The surface that the binder covers is made of short, glycine-containing strands, the loops around them and part of the C-terminal tail. It belongs to a zinc-binding Pro-Ala-Ala-Arg (PAAR) domain protein of the Pseudomonas type VI secretion system, and the binder is a nanobody of 116 residues.

Target sequence: MTYVVREGDSTTTGGVVLSASGSHMWEDRRLARMGDPVWCELCAQVGFIAQGNPTFIDELVAVATHGQAVRCGCADGTHHLIASQDQLQADMEATIDIPKDMAEKARKRAKHMTRARRKSHEPLA

Starting nanobody sequence: QVQLVESGGGLVRTGGSLRLSCAASGSLSSNYIFKWYRQAPGLQREWIATIYSDGSTVYASSVEGRFTGSRENEETVYLYLNNLEPEDTAVYYCEVIDLDEDEFYWGQGTQVTVSS

Structure prediction before any mutation:
Amino acid sequence: MTYVVREGDSTTTGGVVLSASGSHMWEDRRLARMGDPVWCELCAQVGFIAQGNPTFIDELVAVATHGQAVRCGCADGTHHLIASQDQLQADMEATIDIPKDMAEKARKRAKHMTRARRKSHEPLA
Amino acid sequence: QVQLVESGGGLVRTGGSLRLSCAASGSLSSNYIFKWYRQAPGLQREWIATIYSDGSTVYASSVEGRFTGSRENEETVYLYLNNLEPEDTAVYYCEVIDLDEDEFYWGQGTQVTVSS
Repeated sequence: MTYVVREGDSTTTGGVVLSASGSHMWEDRRLARMGDPVWCELCAQVGFIAQGNPTFIDELVAVATHGQAVRCGCADGTHHLIASQDQLQADMEATIDIPKDMAEKARKRAKHMTRARRKSHEPLA
Repeated sequence: QVQLVESGGGLVRTGGSLRLSCAASGSLSSNYIFKWYRQAPGLQREWIATIYSDGSTVYASSVEGRFTGSRENEETVYLYLNNLEPEDTAVYYCEVIDLDEDEFYWGQGTQVTVSS
């Protein structure tokens, strides 16, 4: 699928794309790119977008499209993006993995956000 | 501050239907989403549907085709539960995520019980 993923899009683990970094918006929601943080409901952690579509590059970073992977605390192959729109698309189906240096930065940001998210996400007492 | 109230739960027989409601009150930003979850005893909370501000919806594969989410207005969403089975017995929760403030708000839940 070539459908572009945006801030607020859901994921297969019940998660949500947070703080999308794209330089553009589509229908009032910012485009998501490799490295962007994603909440994983299943493992209660913030992960990051670990794949992108190299046929849609936004300021040197690949934009994320439907079905591409999120890296979190779950087993590989568990967590995937679900695009909520079908109009804005990458030119073709293509996938690259996040580079190691970008993944390290994304992991550090996600760890910090996980600490904050767990406090606000806990059930009411 | 946002407060959420779910309603519409109850006891139904296998094959029955219910409509759940989630009503939000308080200050919402212009960039928010509604989500439905459920939690059966002893299990992790399971995402079932997301309803976006433009009324579009996405579903977990476990409920696609049987459950339908819809938006009545800016503060109220529904979840239609059809062809219910005992495995659908759970507390159903509504969540709102304010994407501008990165704030998550939860309701107290509404019980759905499906008898054989």

Residues are numbered sequentially along each chain, without an antibody numbering scheme. All structures and effects on binding are computed rather than measured. Each step makes two replacements in the parent sequence, meaning the best design so far.

The first step combines K35R and T50P. Binder Lys35, in CDR1, hydrogen-bonds to the backbone of target Gly14 and Gly15, and binder Thr50, in CDR2, to target Ser10. In this variant, interaction with the target is predicted to be disfavoured. Arg35 keeps the Gly14 bond, meets target Val16 and forms a salt bridge with target Glu41, but releases Gly15. Pro50 only grazes Ser10, and binder Tyr37 loses its hold on Gly14 and Glu41. The lost hydrogen bonds probably outweigh the gains.

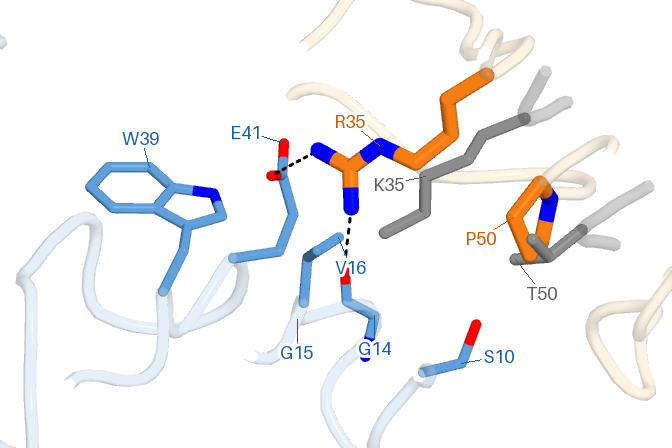
K35R and T50P near target Ser10, Gly14, Gly15 and Glu41, with old side chains in gray, new ones in orange and target residues in blue. Only one of the repeated predictions is pictured each time, with dashes for its possible hydrogen bonds; some don't hold up in repeat predictions, and the text doesn't count them.

L99G and D102K both fall in CDR3, where Leu99 rests against target Glu7 and Gly8, and Asp102 brushes target Leu18 and Ser19. The variant is predicted to engage the target far less strongly than the parent sequence does. It cannot be placed reliably on the target. Glycine removes a packing side chain and may loosen the loop, although the charge reversal could also contribute.

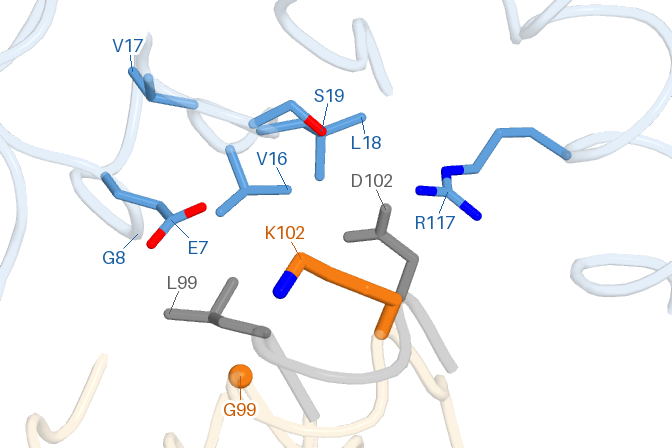
L99G and D102K laid onto the parent's pose, beside target Glu7, Gly8, Leu18 and Ser19.

Y52R and F104Y change two aromatic residues of the binder. Tyr52 hydrogen-bonds to the backbone of target Gly8 and Ser10 and to the Ser10 side chain, while lying against Asp9, Arg29 and Ser84. Phe104 touches target Val16, Leu18, Arg117 and His121. With these replacements, the modelled binder appears to bind much less tightly. No dependable binding geometry emerges. Arginine may be a poor substitute for a ring beside the positive Arg29, but its effect is not separated from that of F104Y.

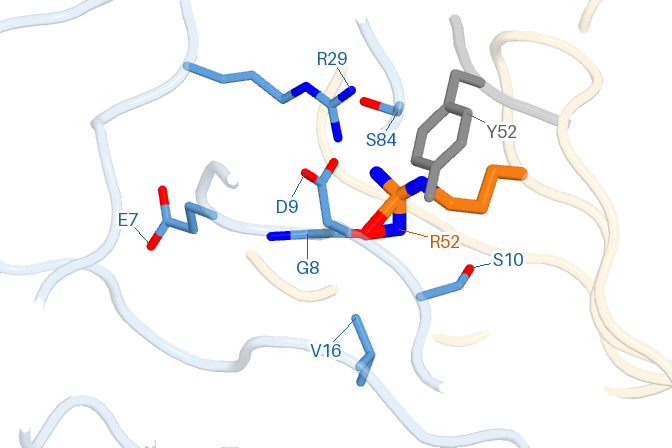
Y52R among target Gly8, Asp9, Ser10, Arg29 and Ser84.

Next come N31I and I33P in CDR1. Binder Asn31 makes glancing contact with target Glu7 and Arg29, and binder Ile33 covers target Gly8. The pair greatly weakens predicted binding. The new contacts are uncertain, but proline restricts the backbone and removes an amide hydrogen, so it may distort the segment facing Gly8.

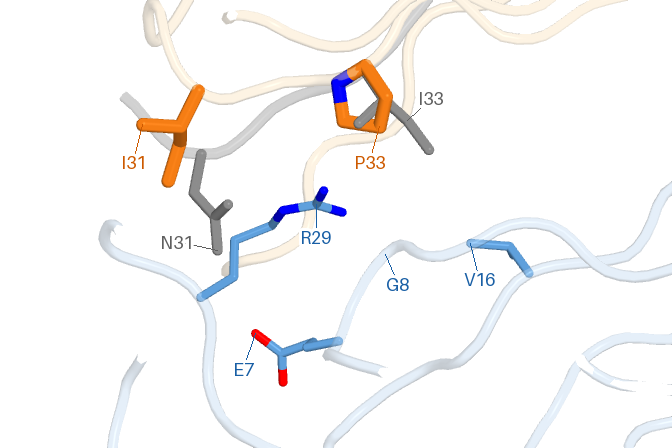
N31I and I33P near target Glu7, Gly8 and Arg29.

T50N and Y52F replace binder residues that both hydrogen-bond to target Ser10. Interaction with the target is expected to be strongly disfavoured. The variant finds no well-defined position. Phenylalanine lacks the tyrosine hydroxyl and asparagine places its polar groups differently from threonine, so the bonding around Ser10 plausibly suffers from both sides.

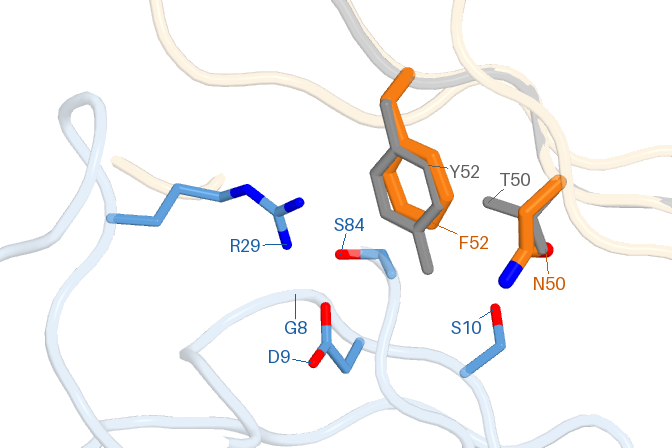
T50N and Y52F superimposed on the parent's pose, with target Gly8, Asp9 and Ser10.

In the step with I33L and D102I, binder Ile33 starts against target Gly8, while binder Asp102 scarcely reaches target Leu18 and Ser19. The variant is predicted to engage the target more strongly than the parent sequence does. Leu33 still covers Gly8, and Ile102 lies against target Leu18 and Arg117, with a hydrogen bond from its own backbone to Arg117. Elsewhere, binder Gln44 loses a bond to target Leu42, and binder Glu95 nears the like-charged target Glu41. The new nonpolar contact at position 102 is a plausible source of the gain, though neither replacement is tested alone. Both enter the parent sequence.

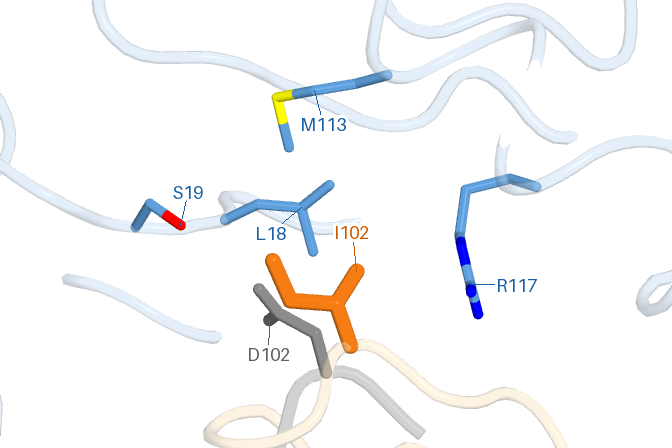
D102I beside target Leu18, Ser19, Met113 and Arg117.

N31Y and Y52K are made in this new parent, where binder Asn31 hydrogen-bonds to target Glu7, and binder Tyr52 retains its bonds to target Gly8 and Ser10. With them, the binder is computed to bind far less tightly. Its placement is unresolved. Lysine offers neither ring nor hydroxyl and would bring positive charge near target Arg29, while Tyr31 may forfeit the Glu7 bond.

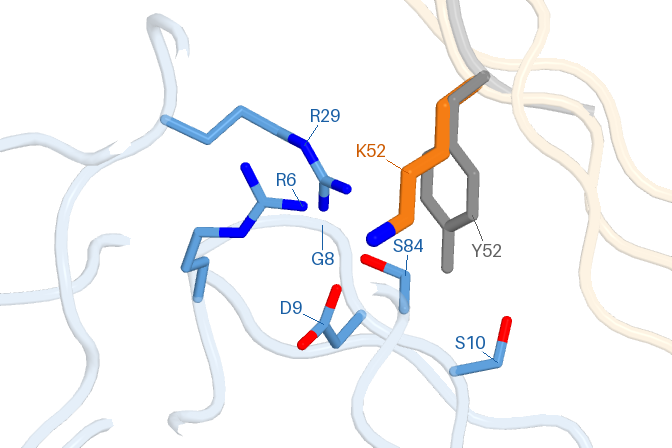
Y52K laid onto the parent's pose, near target Gly8, Asp9, Ser10 and Arg29.

L33N and Y52F alter binder side chains that both touch target Gly8, the tyrosine also bonding to it and to Ser10. Together they weaken predicted binding. Asn33 gains a hydrogen bond to the Gly8 backbone, and Phe52 stays against target Asp9, Arg29 and Ser84, but the tyrosine's hydrogen bonds vanish, as does the bond from binder Asn31 to target Glu7. This suggests that the ring can occupy the site unaided while the hydroxyl adds grip, although losing the leucine may also cost something.

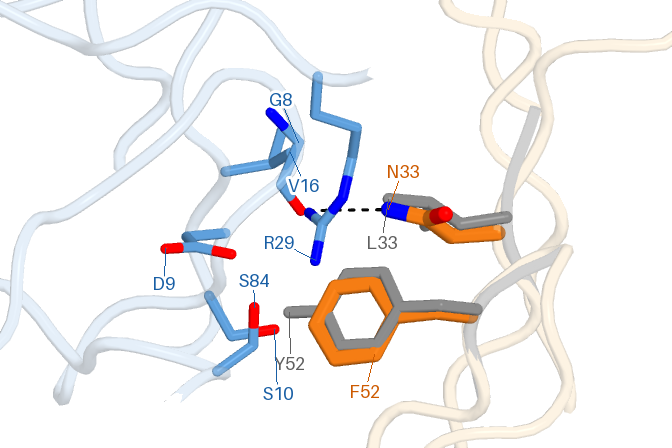
L33N and Y52F with target Gly8, Asp9, Ser10, Arg29 and Ser84.

Y52K is then paired with I97Y. Binder Tyr52 lies along target Gly8 to Ser10, and Ile97, in CDR3, makes a hydrophobic contact with target Val16. Under these replacements, the computed interaction is heavily disfavoured. There is no trustworthy complex to inspect. Lysine is shared with an earlier large loss, which casts suspicion on it, and a bulky Tyr97 may also crowd Val16.

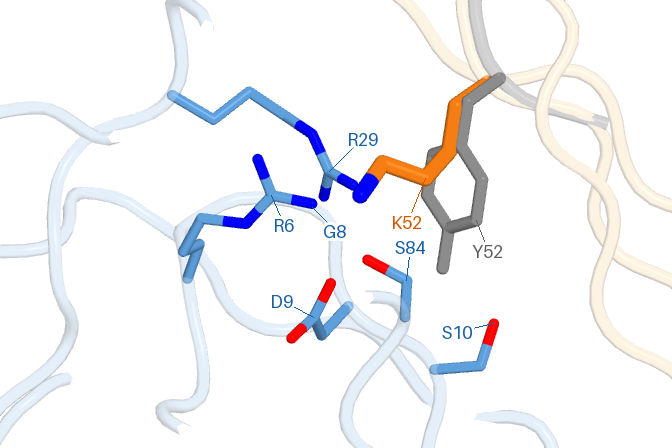
Y52K overlaid on the parent's pose, among target Arg6, Gly8, Ser10 and Arg29.

Y52N and S56T both lie in CDR2. Tyr52 reaches target Ser10 and Arg29, whereas Ser56 has no lasting contact with the target. With this pair, the binder is expected to bind much less tightly. Its orientation is left uncertain. Asparagine can form hydrogen bonds, but is probably too short to reach the partners of the tyrosine hydroxyl.

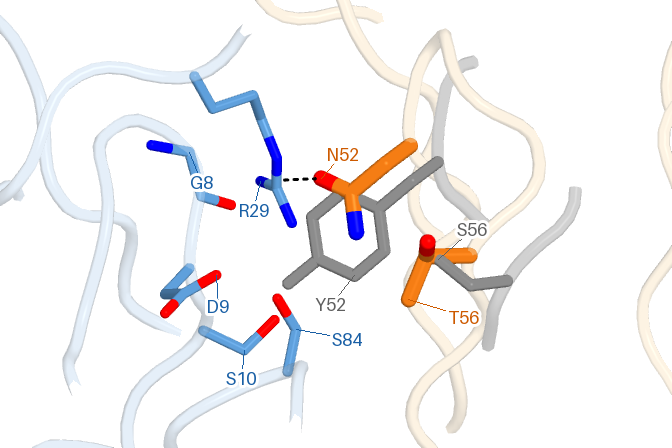
Y52N and S56T near target Gly8, Ser10, Arg29 and Ser84.

The following step introduces Y52E and L99I, at binder positions that both contact target Gly8, with Tyr52 also next to target Asp9 and Arg29. These replacements sharply weaken modelled binding. No convincing arrangement is found. Glutamate could in principle pair with Arg29, but it would also neighbour Asp9 and cannot supply a flat aromatic face. The earlier branching of isoleucine may disturb position 99 as well.

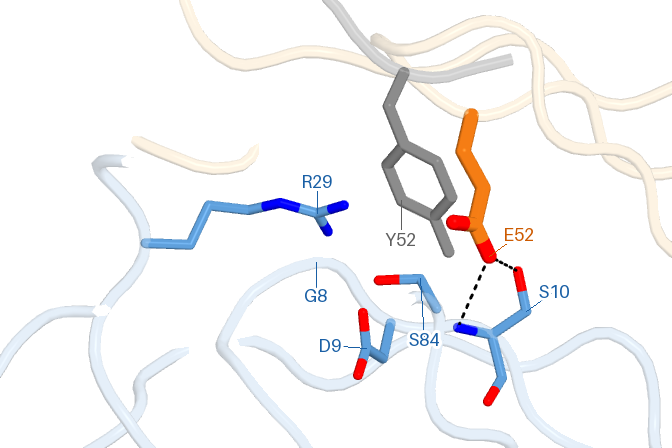
Y52E beside target Asp9, Ser10 and Arg29.

Y52R is now combined with I102V. Binder Tyr52 bonds to target Gly8 and Ser10, and binder Ile102 leans on target Leu18 and Arg117. The variant is predicted to engage the target far more weakly than the parent sequence does. Its contacts cannot be assigned. Valine is only one carbon smaller than isoleucine, so the more drastic exchange of tyrosine for arginine is the likelier cause.

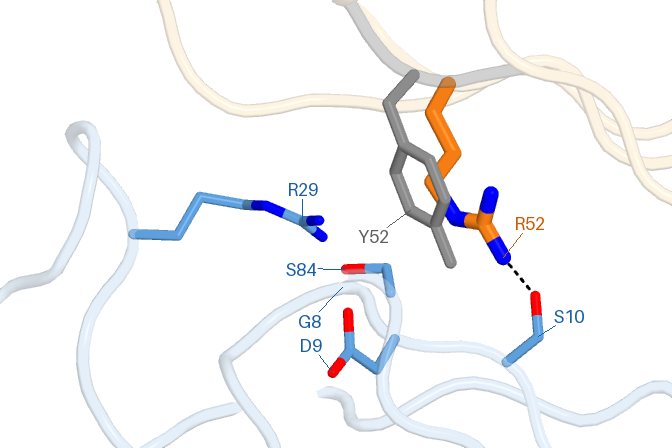
Y52R with target Gly8, Asp9, Ser10 and Arg29.

S53R and S56T replace two CDR2 serines, neither in sustained contact with the target. With them, the modelled binder appears to bind more tightly. Thr56 meets target Ser84, while Arg53 finds no regular partner. Binder Trp47 gains contact with target Thr13, and binder Lys35 loses its bond to target Gly15. Threonine's extra methyl group may fill space at the edge of the interface, but the contacts do not explain what Arg53 contributes, if anything. The result also points to Y52N as the liability in the earlier pairing with S56T. Arg53 and Thr56 both join the parent sequence.

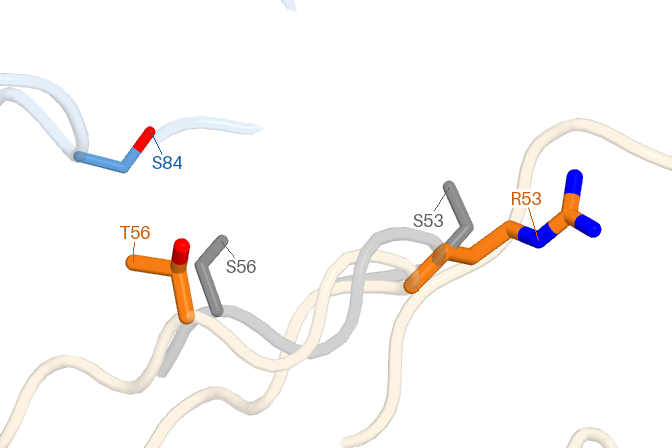
S53R and S56T, shown with target Ser84.

K35T and L99N follow. Binder Lys35 now touches target Gly14 and bonds to its backbone, and binder Leu99 sits over target Gly8. In this variant, interaction is predicted to be strongly disfavoured. No clear binding mode remains. Threonine probably cannot span the distance to Gly14, and asparagine puts a polar amide where a hydrocarbon fitted.

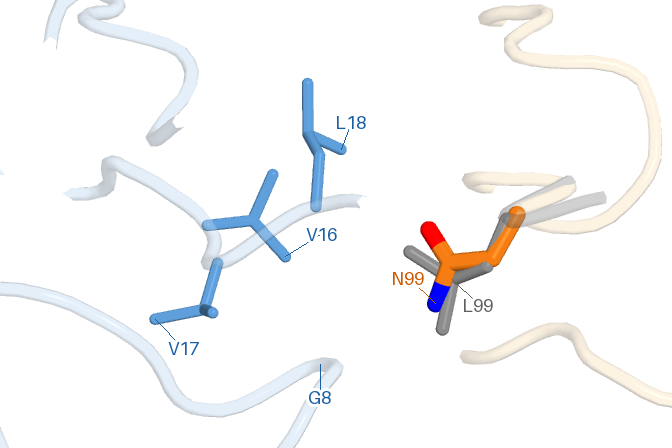
L99N laid onto the parent's pose, near target Gly8, Val16 and Leu18.

N31H and K35N change CDR1, where Asn31 now only skims target Glu7 and Lys35 bonds to target Gly14. The variant is expected to engage the target much less strongly than the parent sequence does. The complex is too uncertain to describe. Both short replacements at position 35 accompany larger losses than the long arginine does, which suggests that reach matters, although their companion replacements differ.

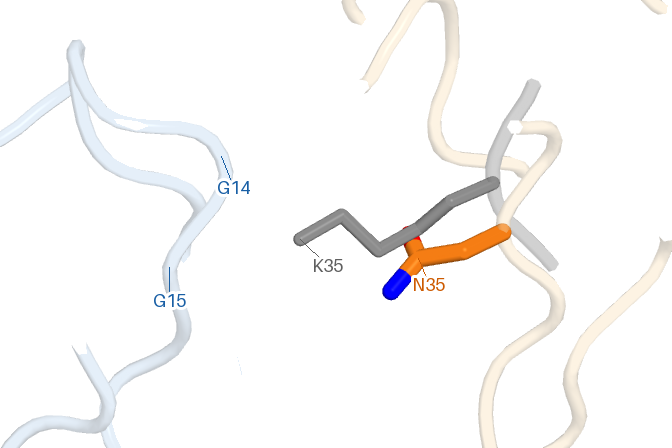
K35N opposite target Gly14 and Gly15.

L33N and L99N exchange the binder leucines that lie against target Gly8. With these replacements, the binder is computed to bind far less tightly. It has no settled position on the target. Two amides, costly to strip of water, are probably a poor substitute for this nonpolar cover. Asn33 is compatible with a defined complex when paired with Y52F, so Asn99, or the combination, may be the greater burden.

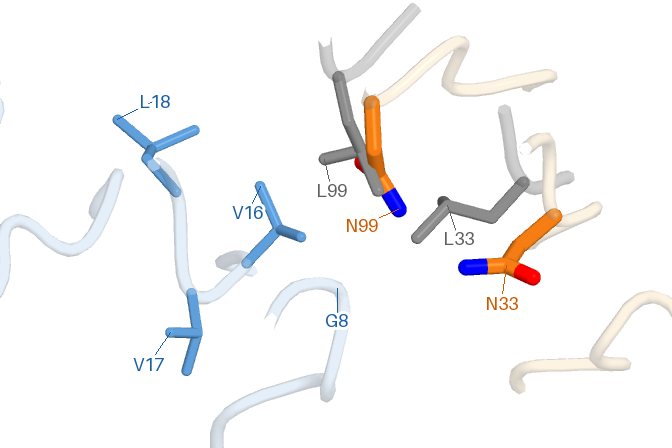
L33N and L99N near target Gly8, Val16 and Leu18.

L99I and E103P lie in CDR3, where Leu99 contacts target Gly8 and Glu103 lightly brushes target Arg118 and Ser120. The pair greatly weakens predicted binding. New contacts cannot be established. Proline may bend the loop unfavourably, but L99I also features in an earlier large loss, so the shape of leucine may matter as well as its hydrophobicity.

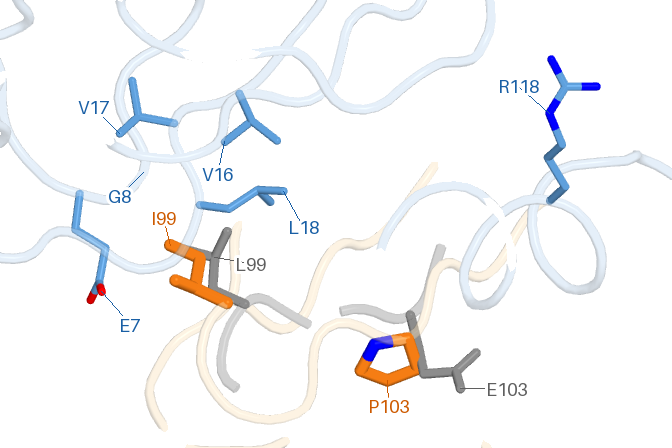
L99I and E103P with target Glu7, Gly8, Val16 and Arg118.

The best design overall carries I33L, S53R, S56T and D102I. It is predicted to bind far better than the starting nanobody, and its interface is modelled with confidence.

Final sequence: QVQLVESGGGLVRTGGSLRLSCAASGSLSSNYLFKWYRQAPGLQREWIATIYRDGTTVYASSVEGRFTGSRENEETVYLYLNNLEPEDTAVYYCEVIDLDEIEFYWGQGTQVTVSS

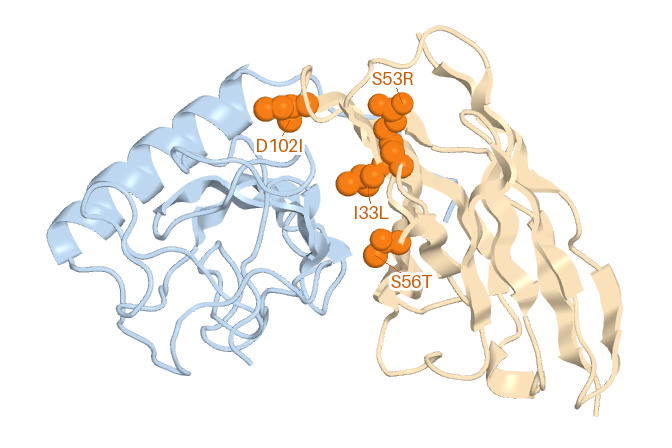
The whole final complex, with the target in pale blue, the binder in pale orange and the side chains that differ from the start as orange spheres.

The predictions favour a binder that hydrogen-bonds to the target's exposed strands and surrounds those bonds with nonpolar side chains. Binder Tyr52 appears central, bonding to target Gly8 and Ser10 while its ring meets Asp9, Arg29 and Ser84. Every variant that replaces it fares worse, though each carries a second replacement. Binder Thr50 adds a small polar partner for Ser10, and the long Lys35 reaches the backbone of target Gly14. The framework also takes part in the modelled interface, although it is never varied: Tyr37 and Arg45 engage target Glu41, and Trp47 spreads over target Ser10, Gly14 and Ile82.

Around this core, the preferred binder side chains are aliphatic: leucines at 33 and 99 over target Gly8, isoleucine at 97 against target Val16, and isoleucine at 102 against target Leu18 and Arg117. At the rim, threonine at 56, accompanied by arginine at 53, adds contact with target Ser84. Both predicted gains preserve the core chemistry while bringing a little-used position into contact. The predictions argue against charged or short residues at binder position 52, short ones at 35, glycine, asparagine or even isoleucine at 99, and proline at 33, 50 or 103.